# Minibinder variants against an archaeal GYD domain-containing protein

Target, a GYD domain-containing protein from Archaea: MLFVTQLKILPGQFEEATRLFKHPKLPNNVMVHEFLGLLGKPDAIVIFEAADPSTAADFMVQFGRVAETNTSLALPIEEFKWTW

Starting binder: SMKKIKKQFVKDAKKVIKNSKSLPKEQKKELMKVIEGLEKKKHKTAKELYDDLKKVRDDIKKINKKYDNFSPDAVKLPALAEVAIAQAYMAMNN

Backbone model:
Amino acid sequence: MLFVTQLKILPGQFEEATRLFKHPKLPNNVMVHEFLGLLGKPDAIVIFEAADPSTAADFMVQFGRVAETNTSLALPIEEFKWTW
Amino acid sequence: SMKKIKKQFVKDAKKVIKNSKSLPKEQKKELMKVIEGLEKKKHKTAKELYDDLKKVRDDIKKINKKYDNFSPDAVKLPALAEVAIAQAYMAMNN
């Protein structure tokens, strides 16, 4: 399963968030494709794969102390179909 | 399916609450009430589940803040809800 998580650093947490985002802990069966610092809003974005929802949650837990998170499930654009 | 999303979230959330050594008994009771409230509610559409999952995530965060508990087990619960919200949103659009 492919996920996109947006990260908004909490007030007063910039130094700790910076260290964590540069060296995140990777649970088994998580693959990080991209981890980007943004020069706009929010502060960072991580694109990762996880085998199941519980594994994805285990990866996301480490960010909860330093950032507000917003997670979406994603597909490659070639596979995506918007329906009305 | 919407039913699978809800069932998986309830199962995973209950497992964290029941097995946690870092959540006080009273915090577990309040968290379990939130999860059971979601479980009992009938959802006719993926949008109804999506909206209720967002409320559940917010209620979990409020309970964690009330007990000043941000241990790994406490923060895993809103993370599980966030994943379920993403799955429900995808189900709304497919």

All structures and binding effects described here are computed, not measured.

## 1. N93H

Binder N93 sits in the C-terminal loop, where its backbone hydrogen-bonds to target T83. After N93H, the predicted affinity is lower. The candidate has no reliable pose, and a backbone contact does not explain why the side chain matters. The starting binder remains the current lead.

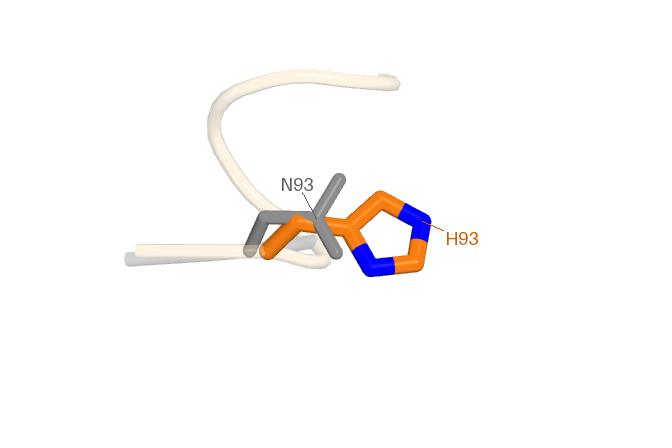
N93H overlaid on the lead's pose, with the old side chain gray and the new one orange; target residues, blue in close-ups, are too distant to appear. These views use one predicted model apiece and draw its polar contacts as dashes; the discussion ignores those that don't recur across predictions.

## 2. E82L+V83R

On binder helix 4, E82 lies against target M60 and hydrogen-bonds to the target strand T69–T71, while V83 touches target F3 and P53. E82L+V83R — predicted call: worse. No dependable complex emerges. Leucine cannot make glutamate's hydrogen bonds and arginine brings charge to a nonpolar patch, so either edit could be responsible.

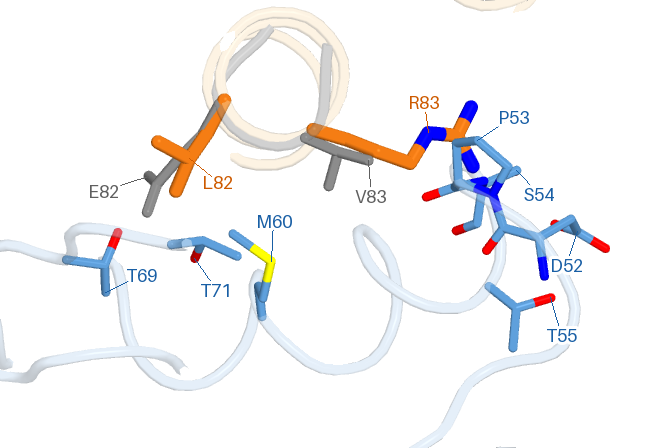
E82L+V83R overlaid on the lead's pose, near target P53, M60, T69 and T71.

## 3. F70D

Binder F70 is a loop residue with no consistent target contact. Judged against the current lead, the F70D variant's modelled hold is looser. Its placement is uncertain, and the contacts offer no explanation.

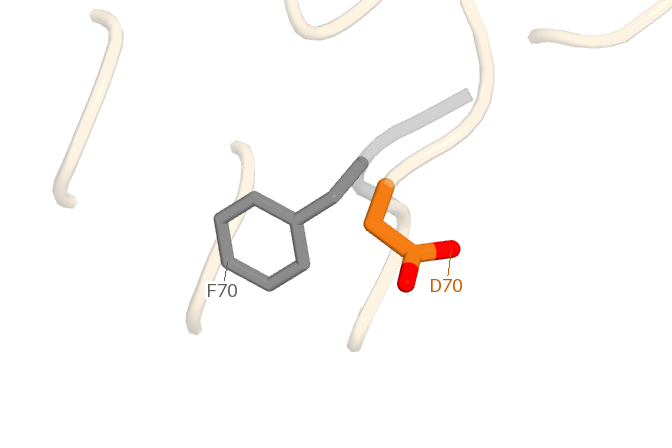
F70D, with no target residue near enough to draw.

## 4. E82D

This edit shortens binder E82, the hydrogen-bond partner of target T69, N70 and T71. The thing to know about E82D is that it is predicted to weaken the interaction. The pose is unresolved, but the charge is unchanged, which suggests that reaching the strand takes glutamate's length.

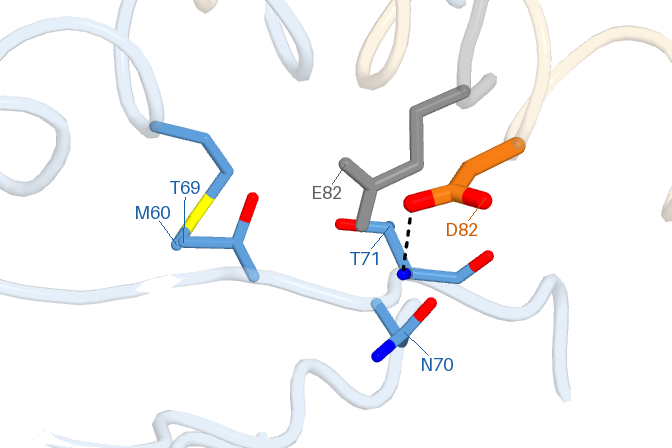
E82D with target M60, T69, N70 and T71.

## 5. V83W+N94Y

Binder V83 rests on target F3 and P53, and the binder's last residue, N94, grazes target T83. If you make V83W+N94Y, predicted binding goes down. The candidate cannot be placed with confidence. Tryptophan may be too bulky for valine's site, though N94Y could also contribute.

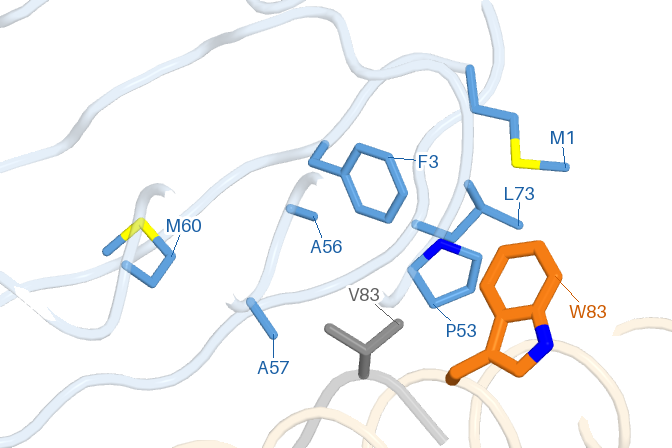
V83W with target residues including F3, P53 and M60.

## 6. K76E

Binder K76, on helix 4, forms a salt bridge with target D58, hydrogen-bonds to target S54 and lies across target A57 and V61. After K76E, the computed affinity is lower. No trustworthy pose results, plausibly because the new carboxylate repels target D58.

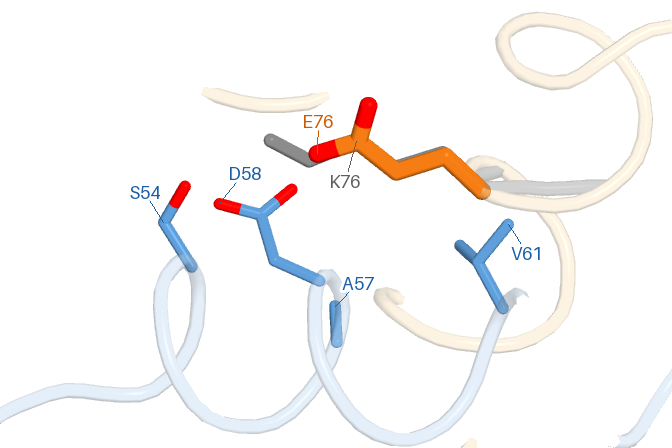
K76E overlaid on the lead's pose, with target S54, A57, D58 and V61.

## 7. A79V+V83M

On binder helix 4, A79 meets target A57 and M60, and V83 meets target F3 and P53. A79V+V83M — predicted call: worse. The binding geometry is uncertain. Both edits add nonpolar bulk, so crowding at either site is a possible cause. The starting binder is still the current lead.

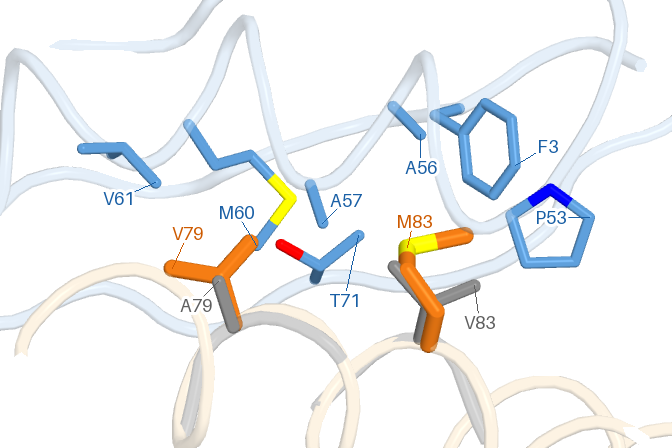
A79V+V83M overlaid on the lead's pose, near target F3, P53, A57 and M60.

## 8. P72Y+V75I

Early in binder helix 4, P72 only brushes target V61, while V75 sits against it. Judged against the current lead, the P72Y+V75I variant's modelled hold is far firmer, and it becomes the lead.

Binder Y72 covers target V61 and hydrogen-bonds to target D58, and binder I75 reaches target V61 and R65. Elsewhere in the binder, the F70 backbone gains a hydrogen bond to target R65, L80 picks up target S54, and Q87 loses target M1. Fuller coverage of the target helix probably explains the gain, but neither edit can be credited alone.

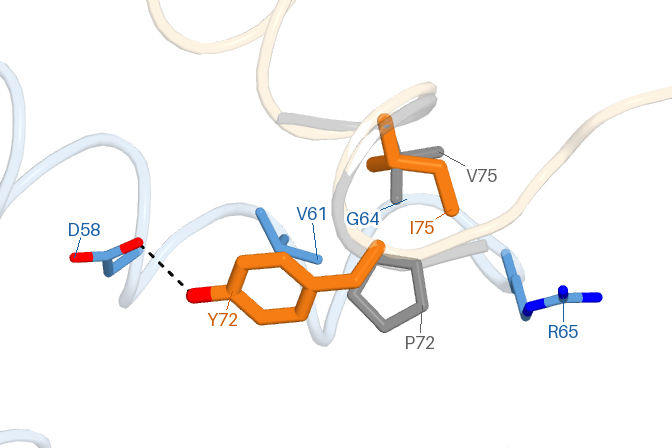
P72Y+V75I with target D58, V61, G64 and R65.

## 9. Y89E

Binder Y89, late in helix 4, makes no lasting contact with the target. The thing to know about Y89E is that it strengthens the predicted interaction, so it is carried forward. Binder E89 only skims target S72, too little to explain the gain.

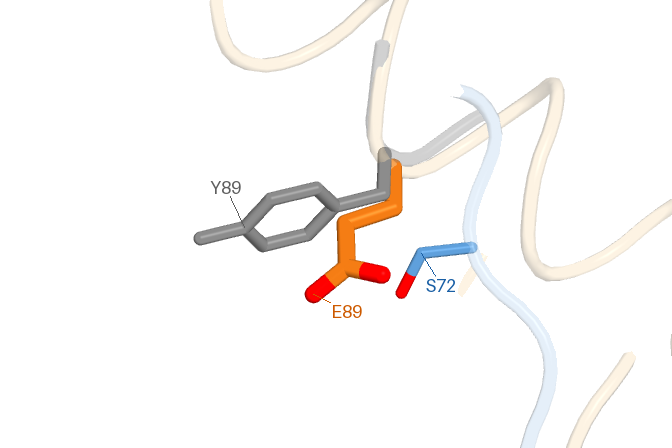
Y89E with target S72.

## 10. K76L

Binder K76 makes polar contacts with target S54 and D58 and nonpolar ones with target A57 and V61. If you make K76L, expected binding goes down sharply. Leucine keeps only the nonpolar contacts, which suggests that lysine's charged tip matters. Binder V83 gains target A56 and A57, but binder R57, A79 and L80 lose target T69, M60 and S54, respectively.

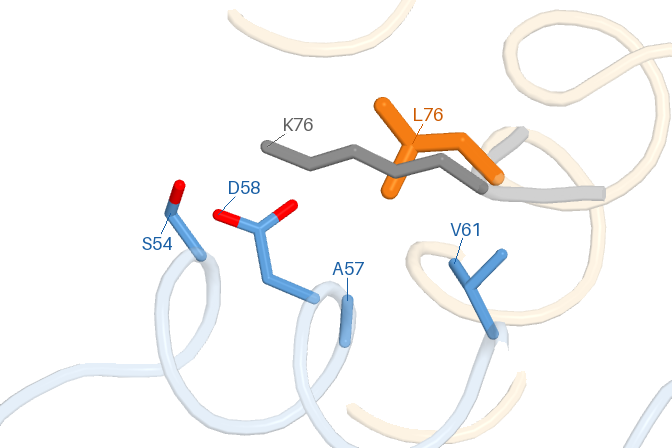
K76L with target S54, A57, D58 and V61.

## 11. Y72N+V83Y

Binder Y72 engages target D58 and V61, and binder V83 touches target F3 and P53. After Y72N+V83Y, the predicted affinity is much lower. No reliable pose is found. Asparagine may be too short to replace the ring at 72, tyrosine may crowd the site at 83, or both.

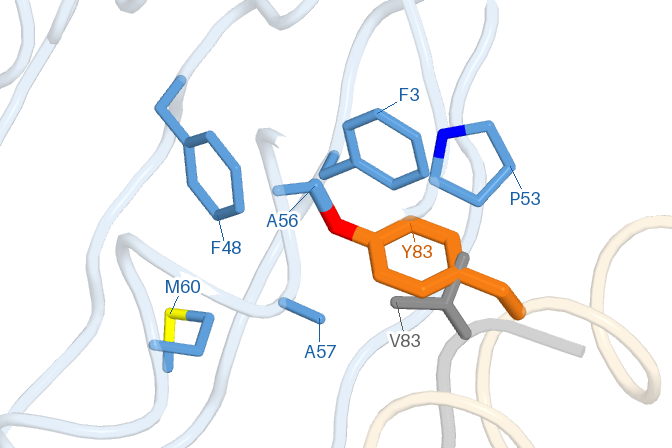
V83Y with target residues including F3, F48, P53 and M60.

## 12. R57H+K76L

Binder R57, on helix 3, hydrogen-bonds to the backbone of target T69, while binder K76 bonds to target S54 and D58. R57H+K76L — predicted call: far worse. Binder H57 has no stable target contact, and binder L76 touches target A57, D58 and V61 without polar bonds. K76L is already very costly alone, so the share due to R57H is unclear.

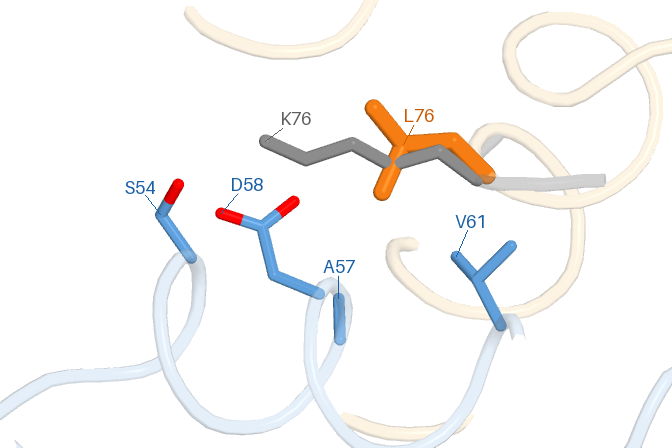
The K76L edit beside target S54, A57, D58 and V61.

## 13. L80Y+E82H

On binder helix 4, L80 lies against target S54 and A57, and E82 bonds to target T69–T71. Judged against the current lead, this variant's computed hold is far looser. Its position on the target is unresolved. Histidine probably cannot reproduce the carboxylate's bonding, and tyrosine may be too large, but the effects cannot be separated.

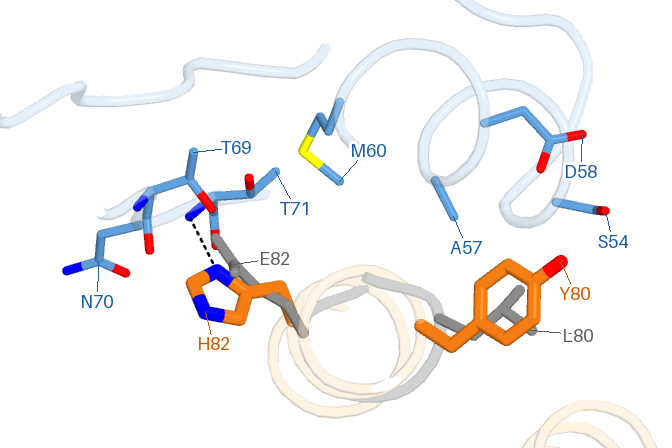
L80Y+E82H with target residues including S54, A57, T69, N70 and T71.

## 14. D12S+Y72K

Binder D12, on helix 1, lightly touches target P53 and S54, while binder Y72 contacts target D58 and V61. The thing to know about D12S+Y72K is that it greatly weakens the modelled interaction.

Binder S12 has no regular partner, and binder K72 keeps target V61 but makes no bond to target D58. Binder Q8 gains target P53, while binder K76 and L80 lose target A57 and S54, respectively. Losing the tyrosine is a likely cause, although D12S may contribute.

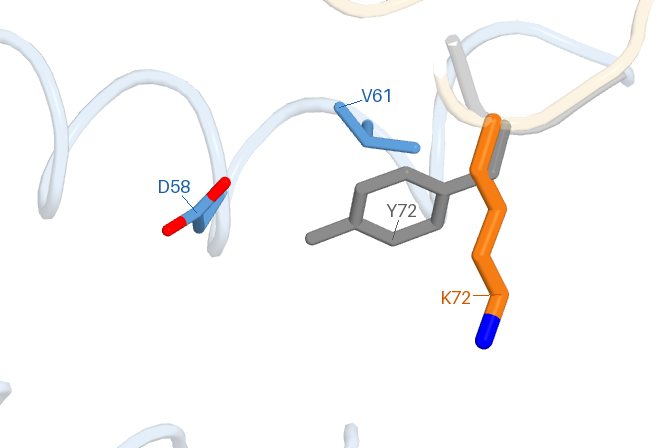
Y72K with target D58 and V61.

## 15. E82Q

This edit keeps the length of binder E82, which bonds to target T69–T71, but removes its charge. If you make E82Q, predicted binding goes down steeply. Glutamine still touches target M60 and T71, but hydrogen-bonds only to target N70. Binder R57, I75 and A79 also lose target T69, R65 and M60, respectively. The strand seems to favor a carboxylate, whose oxygens both accept hydrogen bonds.

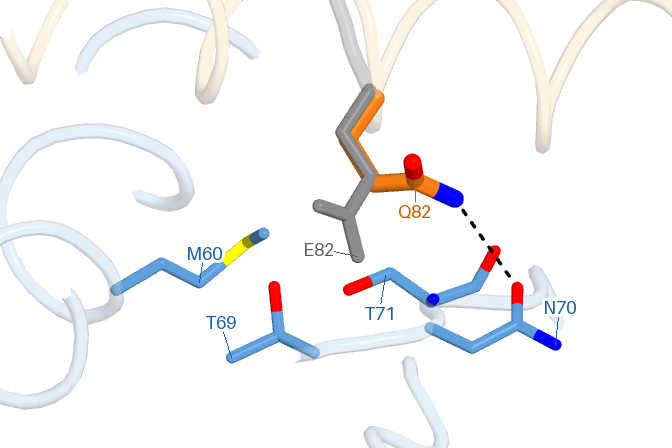
E82Q with target M60, T69, N70 and T71.

## 16. Y72R

Binder Y72 lies on target V61 and hydrogen-bonds to target D58. After Y72R, the expected affinity is lower. Arginine keeps target V61 and forms a salt bridge with target D58, while binder R57 loses its bond to target T69. An exposed ion pair may not make up for the aromatic ring's fit. The current lead still carries P72Y+V75I+Y89E.

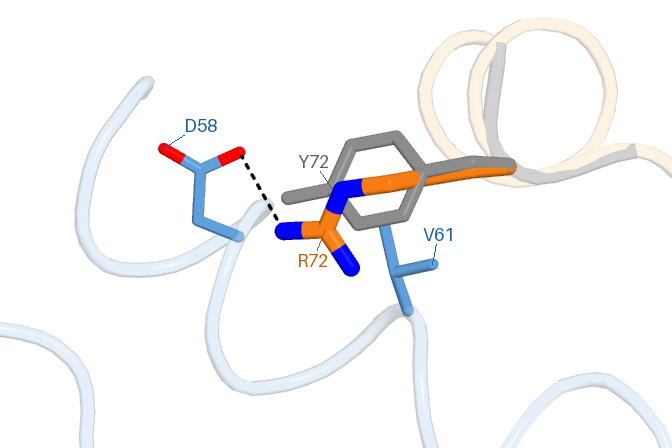
Y72R with target D58 and V61.

## 17. F70D

In the current lead, the backbone of binder loop residue F70 hydrogen-bonds to target R65. F70D — predicted call: better, and the edit is kept. Aspartate retains that bond, rests against target R65 and forms a salt bridge with it.

The same edit fares worse in candidate 3, where the starting loop has no steady contact. The backbone bond appears with P72Y+V75I, so aspartate probably helps only once the loop is held near the arginine.

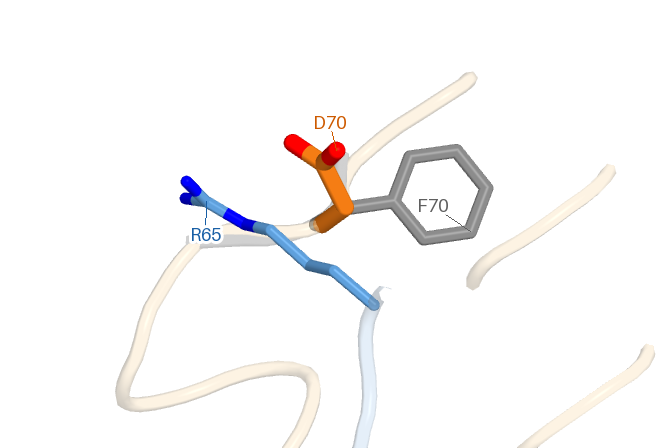
F70D with target R65.

## 18. K76V+A79V

Binder K76 spans target S54, A57, D58 and V61, and binder A79 fits against target A57 and M60. Judged against the current lead, the K76V+A79V variant's predicted hold is much looser. It has no dependable pose. Loss of lysine's charge, crowding at 79 and valine's low helix propensity could all contribute.

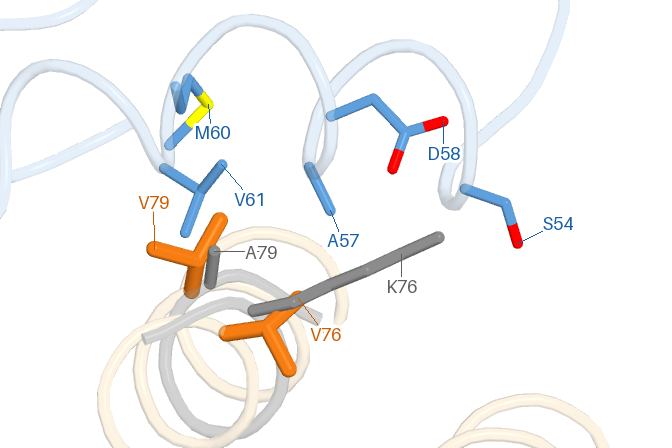
K76V+A79V with target S54, A57, D58, M60 and V61.

## Best design and what the predictions favor

Candidate 17, carrying F70D+P72Y+V75I+Y89E, ranks best overall. Its interface is modelled with confidence, and its predicted binding is far better than the starting binder's.

Final binder: SMKKIKKQFVKDAKKVIKNSKSLPKEQKKELMKVIEGLEKKKHKTAKELYDDLKKVRDDIKKINKKYDNDSYDAIKLPALAEVAIAQAEMAMNN

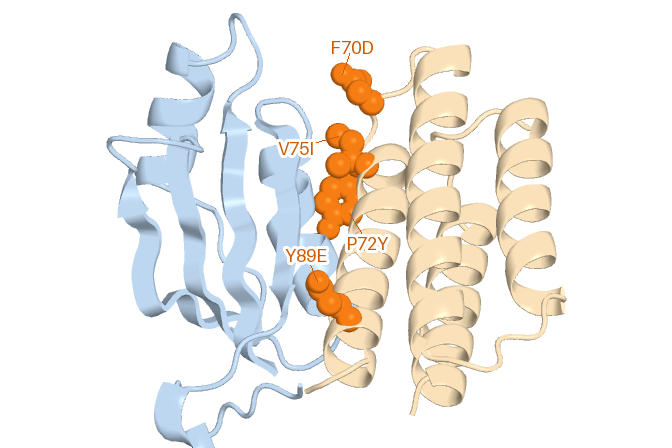
The final complex, with the target pale blue, the binder pale orange and side chains that differ from the start as orange spheres.

The predictions favor an interface carried by binder helix 4, with glutamate at 82 to bond to target T69–T71 and lysine at 76 to engage target S54 and D58. They favor tyrosine at binder 72 together with isoleucine at 75 around target V61, and aspartate at binder 70 once that loop reaches target R65. Glutamate at binder 89 also helps, for no reason evident in the contacts.

They disfavor shortening or neutralizing binder E82, removing the positive charge of binder K76, and trading binder Y72 for a basic residue. Binder A79, L80 and V83, facing target F3, P53, A57 and M60, appear best kept nonpolar and no larger, though every bulkier replacement there comes paired with another edit.